# Fitting a minibinder to the bacterial ribonuclease P protein

The site on the protein component of bacterial ribonuclease P posed a problem of mixed chemistry. Arginines and lysines, charged and usually well hydrated, lay beside phenylalanines, leucines and small polar residues. A binder had to cover the nonpolar surface while giving nearby polar groups something in exchange for the water they lost.

Target sequence: MLVLSLEADSASSTVLLALPRNCRLLKPGDFRRVFSSGKRSADVYFTVLARNNGLGRARLGLAISKKRCRRAVDRNHLKRLIRESFRESQTLLSGMDIVVLNKRFIPETRNRRYFVSLSKHWRVLIEKCGQSSPF

Starting binder sequence: MPLTYQQIMGRILDLQDAGRRAKDPAAAKKKVFAAAERLIARLPKSPDKESYLEDFEDILDAYDDQ

The 66-residue minibinder faced the target mainly with helices 1 and 3. Helix 1 lay along target Arg32, Phe35 and Ser36, while helix 3 ran from target Arg40 past Leu101 to Lys67 and Arg68. In each round, a script edited the baseline, meaning the best design so far. All structures and effects on binding described here came from computational prediction, not from laboratory measurement.

## Round 1: D58E

With D58E on the binder, predicted affinity roughly matched the baseline. Asp58, on helix 3, had rested against target Arg68 and formed a salt bridge with it. Glutamate, one methylene longer, kept the packing but lost the bridge, while binder Leu13 gained contact with target Phe35. The bridge may have been worth little, or the changes may have cancelled. The edit was not kept.

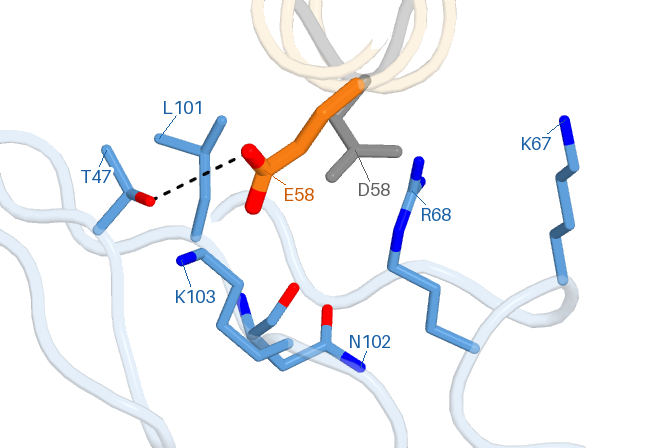
D58E near target Arg68 and Leu101, with the old side chain in gray, the new one in orange and target residues in blue. In every panel, a dashed line is a polar contact in that particular model; a bond that most other predictions lack is treated as absent in the text.

## Round 2: E57D

In the model, E57D appeared to leave the binder far better at binding the target. Glu57, on helix 3, had formed salt bridges with target Lys67 and Arg68, whereas the shorter aspartate paired only with Lys67.

The binder also shifted. Its Tyr5 reached target Leu49, its Leu13 reached Phe35, and its Ser51 backbone hydrogen-bonded to Arg40. In exchange, binder Asp17 and Tyr63 let go of target Arg32, and binder Gln66 left Pro28. The benefit plausibly came from this new seating as a whole. E57D entered the baseline.

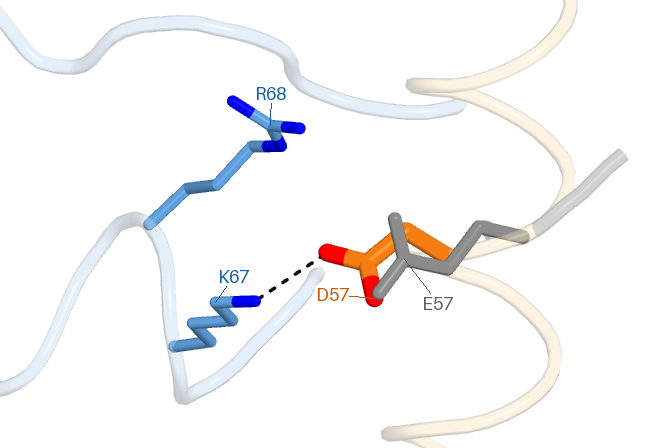
E57D beside target Lys67 and Arg68.

## Round 3: D58T

Upon D58T, the complex was predicted to form more readily. Threonine traded the aspartate's salt bridge with target Arg68 for a hydrogen bond, packed against target Ser65 and Leu101, and bonded to the backbone of Asn102. The binder moved again, letting its Asp61 hydrogen-bond to target Ser65 and the backbone of Lys66 and Lys67, although its Tyr5 and Gln6 lost some contacts.

A compact side chain bearing both a methyl and a hydroxyl seemed to suit this partly nonpolar spot better than either acid. D58T was carried forward.

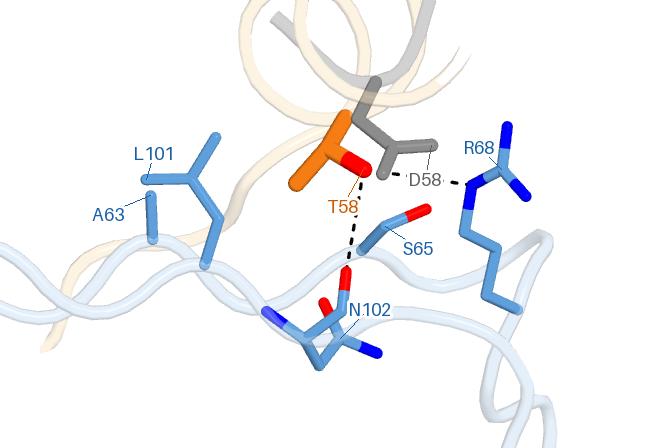
D58T among target Ser65, Arg68, Leu101 and Asn102.

## Round 4: A62S

The A62S variant had about the same computed affinity as the baseline. Ala62, on helix 3, had set its methyl against target Ala63, while the more polar serine found no lasting partner. Losing that small contact apparently cost little. Alanine stayed.

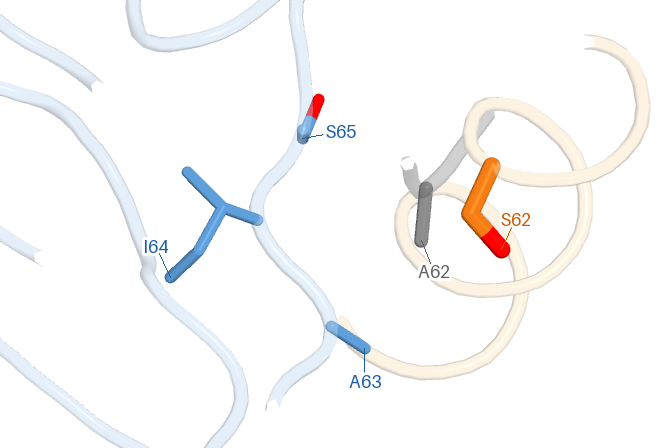
A62S facing target Ala63, Ile64 and Ser65.

## Round 5: D55N

D55N left the modelled binder far worse at binding the target. Asp55, on helix 3, had formed a salt bridge with target Arg40, hydrogen-bonded to Thr47, and packed against Thr47 and Leu101. The asparagine variant could not be placed reliably on the target, so its contacts were unknown. Since asparagine is similar in size but neutral, the result suggested a need for the carboxylate itself. Asp55 was retained.

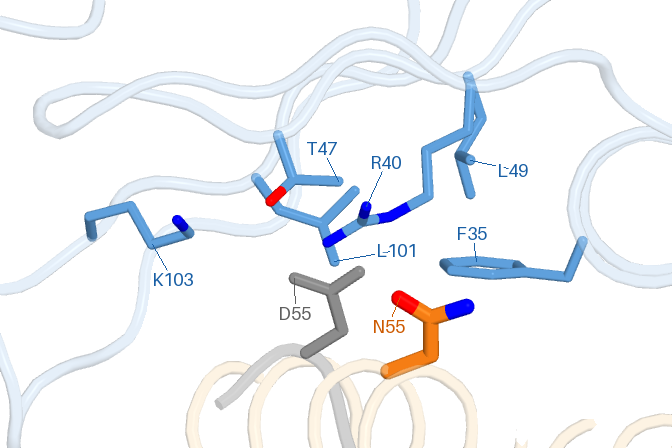
D55N with target Arg40, Thr47 and Leu101 among its neighbours.

## Round 6: Y52A

After Y52A, the complex was expected to form much less readily. The ring of Tyr52, on helix 3, had lain against target Arg40, and alanine made no stable contact in its place. Binder Ser51 also lost hydrogen bonds to target Arg40 and Lys103, and binder Glu54 lost its salt bridge to Lys103. New contacts from binder Gln6 and Asp48 did not compensate.

The ring probably helped hold target Arg40 where other binder groups could engage it. The edit was dropped.

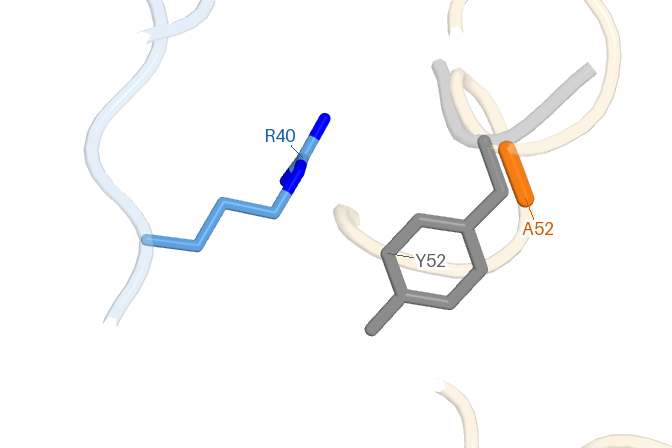
Y52A next to target Arg40.

## Round 7: D14S

With D14S, predicted affinity stayed level with the baseline. Asp14, on helix 1, had packed and formed a salt bridge with target Arg32, which serine only grazed. Binder Leu13 meanwhile picked up target Phe31. Salt bridges often yield little net energy because both partners must shed water, which may have applied here. The baseline was unchanged.

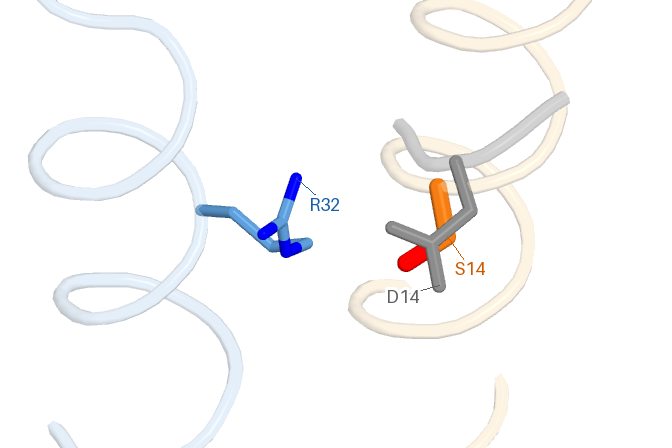
D14S opposite target Arg32.

## Round 8: Q66N

In the model, Q66N made the binder no better or worse at binding. Gln66, in the loop at the binder's C-terminus, had touched target Leu26, and the shorter asparagine held no consistent contact. Chain ends are often mobile, so this contact may have contributed little. Gln66 remained.

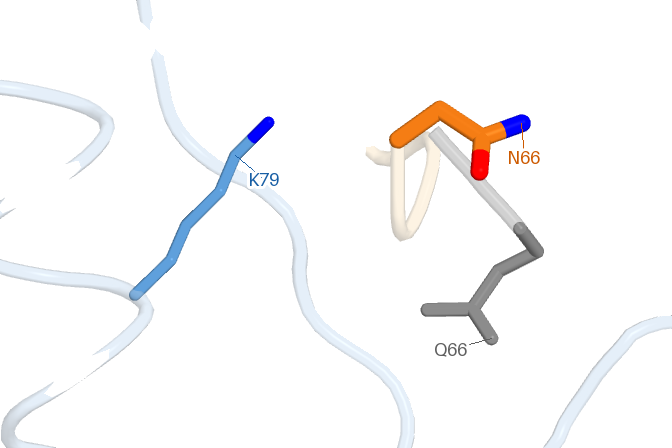
Q66N and target Lys79, with the old binder superimposed on the new pose.

## Round 9: D61Q

Upon D61Q, the modelled complex formed about as readily as before. Asp61, on helix 3, had hydrogen-bonded to target Ser65 and the backbone of Lys66 and Lys67. Glutamine kept only packing against Lys67, and binder Thr58 lost touch with target Ser65. However, binder Asp65 now packed against target Lys66 and bonded to its backbone, perhaps offsetting the loss. The edit was not adopted.

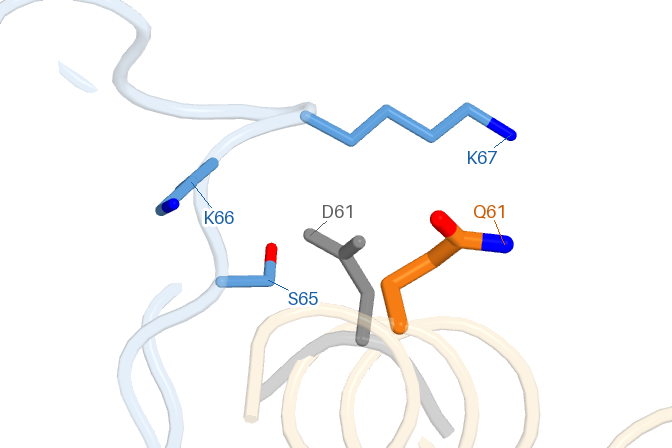
D61Q alongside target Ser65, Lys66 and Lys67.

## Round 10: D61H

The D61H variant roughly matched the baseline in predicted affinity. Histidine also gave up the aspartate's hydrogen bonds and simply leaned on target Lys67, against which binder Asp57 now packed too. Together with D61Q, this suggested that the bonds around binder Asp61 were less essential than they looked. Aspartate stayed in place.

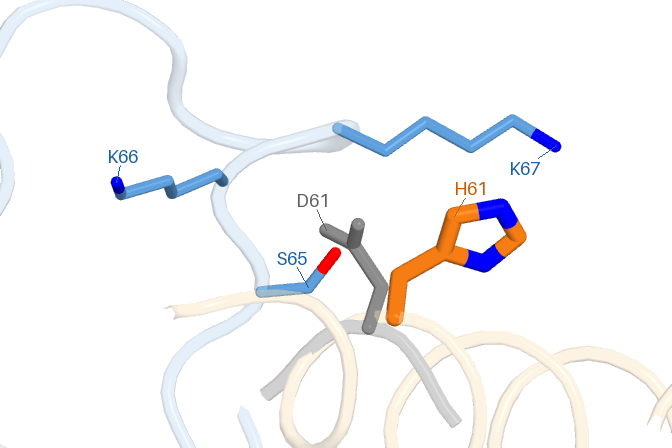
D61H by the target stretch from Ser65 to Lys67.

## Round 11: A62T

A62T appeared, in the model, to make the binder better at binding the target. Threonine packed against target Ala63 just as alanine had, so the contacts alone did not explain the gain. Serine had supplied a hydroxyl without benefit, which hinted that threonine's additional methyl gave a closer fit. A62T joined the baseline.

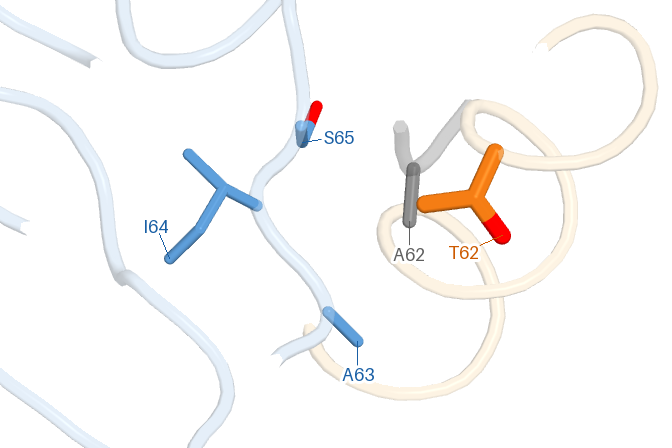
A62T across from target Ala63, Ile64 and Ser65.

## Round 12: T58W

Upon T58W, the complex was predicted to form far less readily. Binder Thr58 had fitted against target Ser65 and Leu101 and hydrogen-bonded to Arg68. Tryptophan spread over target Phe35, Ala63, Ser65, Arg68 and Leu101 and bonded to Asn102, and binder Gln6 gained contacts as well.

Along helix 3, however, Glu54 lost its packing with target Arg68, Asp55 its packing with Leu101, and Asp57 its salt bridge with Lys67. The bulky indole probably won its contacts by displacing its neighbours. Thr58 was kept.

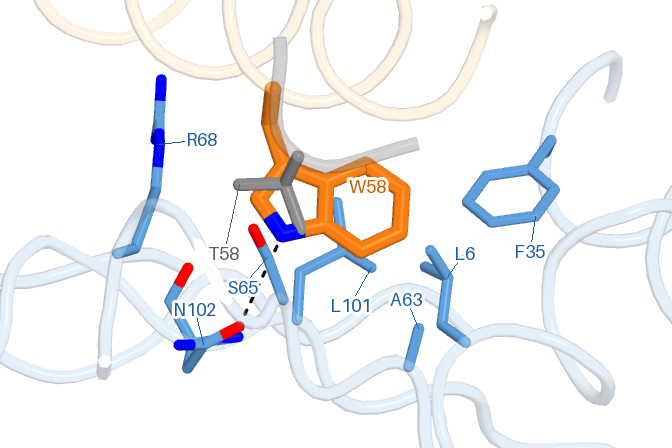
T58W amid target Phe35, Ala63, Ser65, Arg68, Leu101 and Asn102.

## Round 13: Y5R+I59V

With Y5R+I59V, predicted affinity decreased relative to the baseline. On helix 1, Tyr5 had packed against target Arg40, and arginine kept that contact but brought like charges together. On helix 3, shortening Ile59 to valine preserved contact with target Phe35 but lost Leu101. Repulsion, poorer nonpolar packing or both could have been responsible. Neither edit was carried forward.

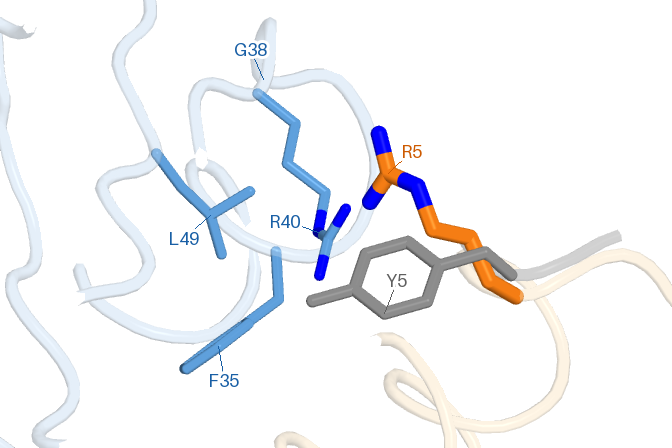
Y5R near target Phe35, Gly38, Arg40 and Leu49.

## Round 14: G10P+D17F

In the model, G10P+D17F left the binder better at binding the target. Both positions lay on helix 1. Gly10 had only brushed target Arg32 and Ser36, whereas proline packed against these and Phe35. Asp17 had scarcely reached target Pro28, and phenylalanine settled against it. Binder Tyr5, Gln6 and Leu13 also gained contacts with target Leu49, Gly38 and Phe31, respectively.

Proline often disrupts helices, but added nonpolar surface may have outweighed any such cost. Neither edit was tested alone, so the credit could not be divided. Both entered the baseline.

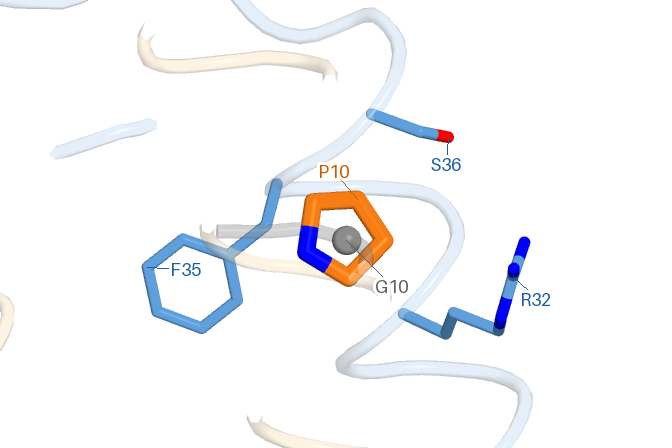
G10P facing target Arg32, Phe35 and Ser36.

## Round 15: F17V

After F17V, the complex was expected to form about as readily. Valine packed against target Pro28 as phenylalanine had, so this helix 1 contact did not seem to require an aromatic ring. Phe17 remained in the baseline.

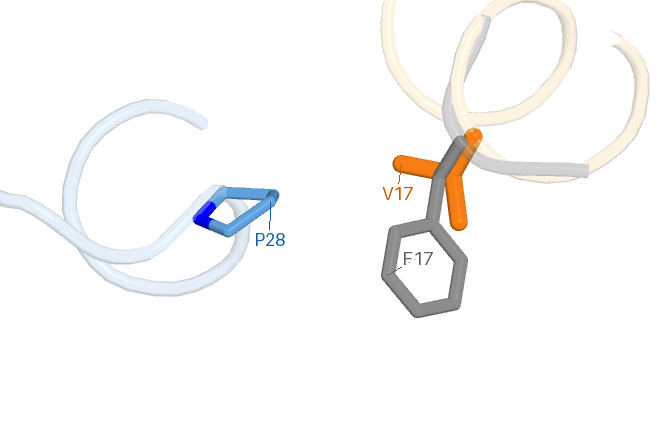
F17V beside target Pro28.

## Round 16: Q6N

The Q6N variant had a computed affinity close to that of the baseline. Gln6, on helix 1, had touched target Ser36 and hydrogen-bonded to the backbone of Gly38. Asparagine did the same and also bonded to the backbone of Phe35, without evident benefit. Either amide seemed adequate, and glutamine stayed.

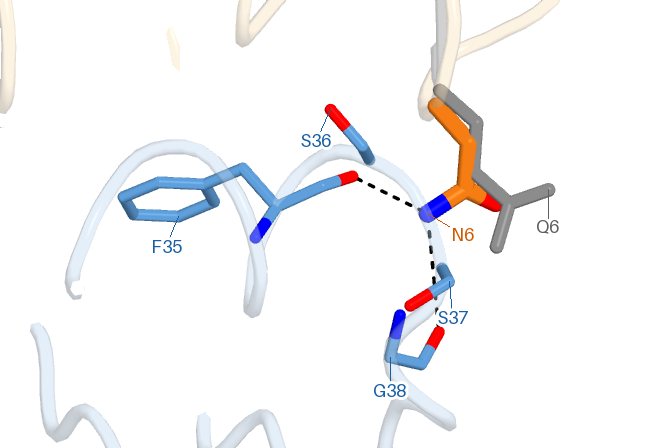
Q6N along target Phe35, Ser36, Ser37 and Gly38.

## Round 17: Y5S+D61L

Y5S+D61L left the modelled binder far worse at binding. Serine lost the packing that binder Tyr5 had made with target Arg40 and Leu49. Leucine at binder position 61 touched target Lys67 but could not reproduce the aspartate's hydrogen bonds. Binder Phe17, Asp57 and Thr58 lost contacts too, while Asp65 gained packing with target Lys66.

The earlier tolerance at position 61 cast suspicion on Y5S, but leucine is less polar than glutamine or histidine and may have shared the blame. The pair was dropped.

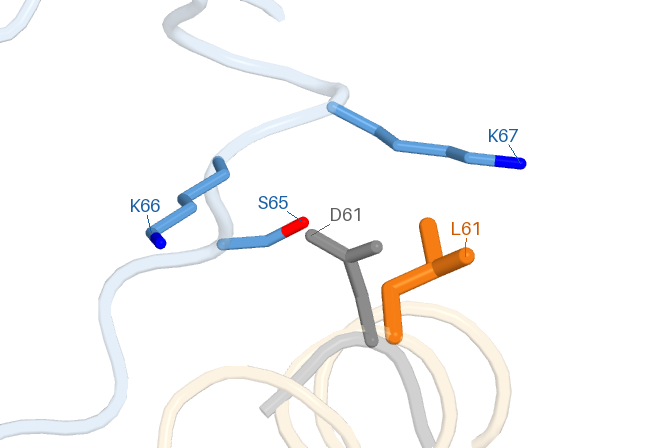
D61L next to target Ser65, Lys66 and Lys67.

## Round 18: Y5K+Q6Y

Upon Y5K+Q6Y, the complex was predicted to form much less readily. Lysine made only glancing contact with target Arg40, where binder Tyr5 had covered Arg40 and Leu49. Tyrosine at binder position 6 lay against target Ser37, giving up glutamine's contact with Ser36 and its bond to the Gly38 backbone. Binder Pro10 also came away from target Phe35. Either edit could have unsettled helix 1, and neither was kept.

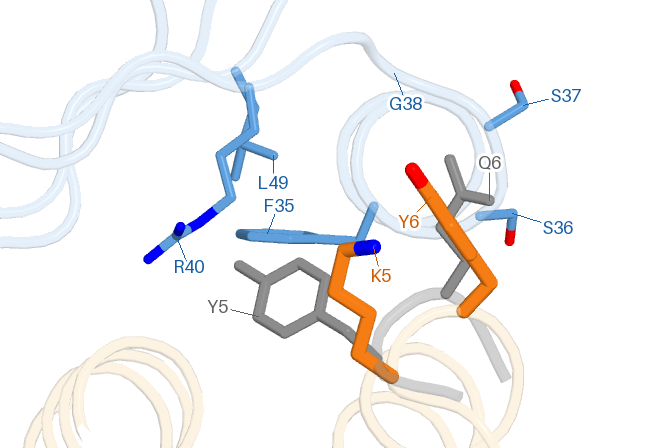
Y5K+Q6Y with target Phe35 through Gly38, Arg40 and Leu49.

## The design with G10P+D17F+E57D+D58T+A62T

The best design carried these five edits and was predicted to bind far better than the start, with a confidently modelled interface.

Final binder sequence: MPLTYQQIMPRILDLQFAGRRAKDPAAAKKKVFAAAERLIARLPKSPDKESYLEDFDTILDTYDDQ

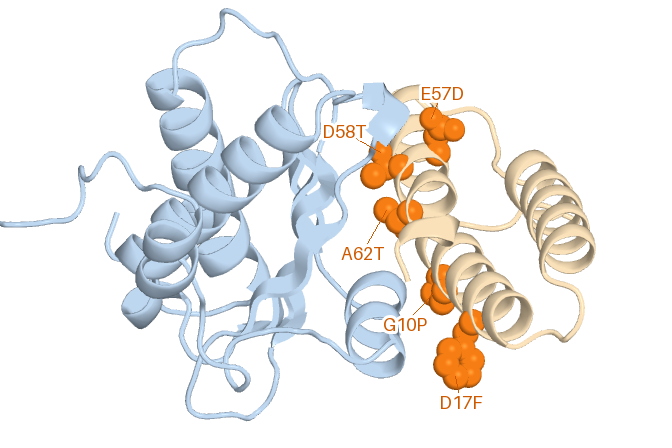
The whole final complex, with the target in pale blue, the binder in pale orange and side chains that differ from the start as orange spheres.

## What the target wanted from a binder

Around target Arg40, the predictions favored an acid at binder position 55 and tyrosine at 52. Tyrosine at 5 and isoleucine at 59 also looked useful, although they were only changed in paired edits. Further along helix 3, short side chains were favored: aspartate at 57 toward target Lys67 and Arg68, threonine at 58 against Ser65 and Leu101, and threonine at 62 against Ala63. On helix 1, the favored combination was proline at 10 with a nonpolar residue at 17.

Binder positions 6, 14, 61 and 66 tolerated the polar replacements tried singly. The predictions argued against neutralizing binder Asp55, removing the ring at 52 or crowding position 58, and, less certainly, against a small or positively charged residue at position 5.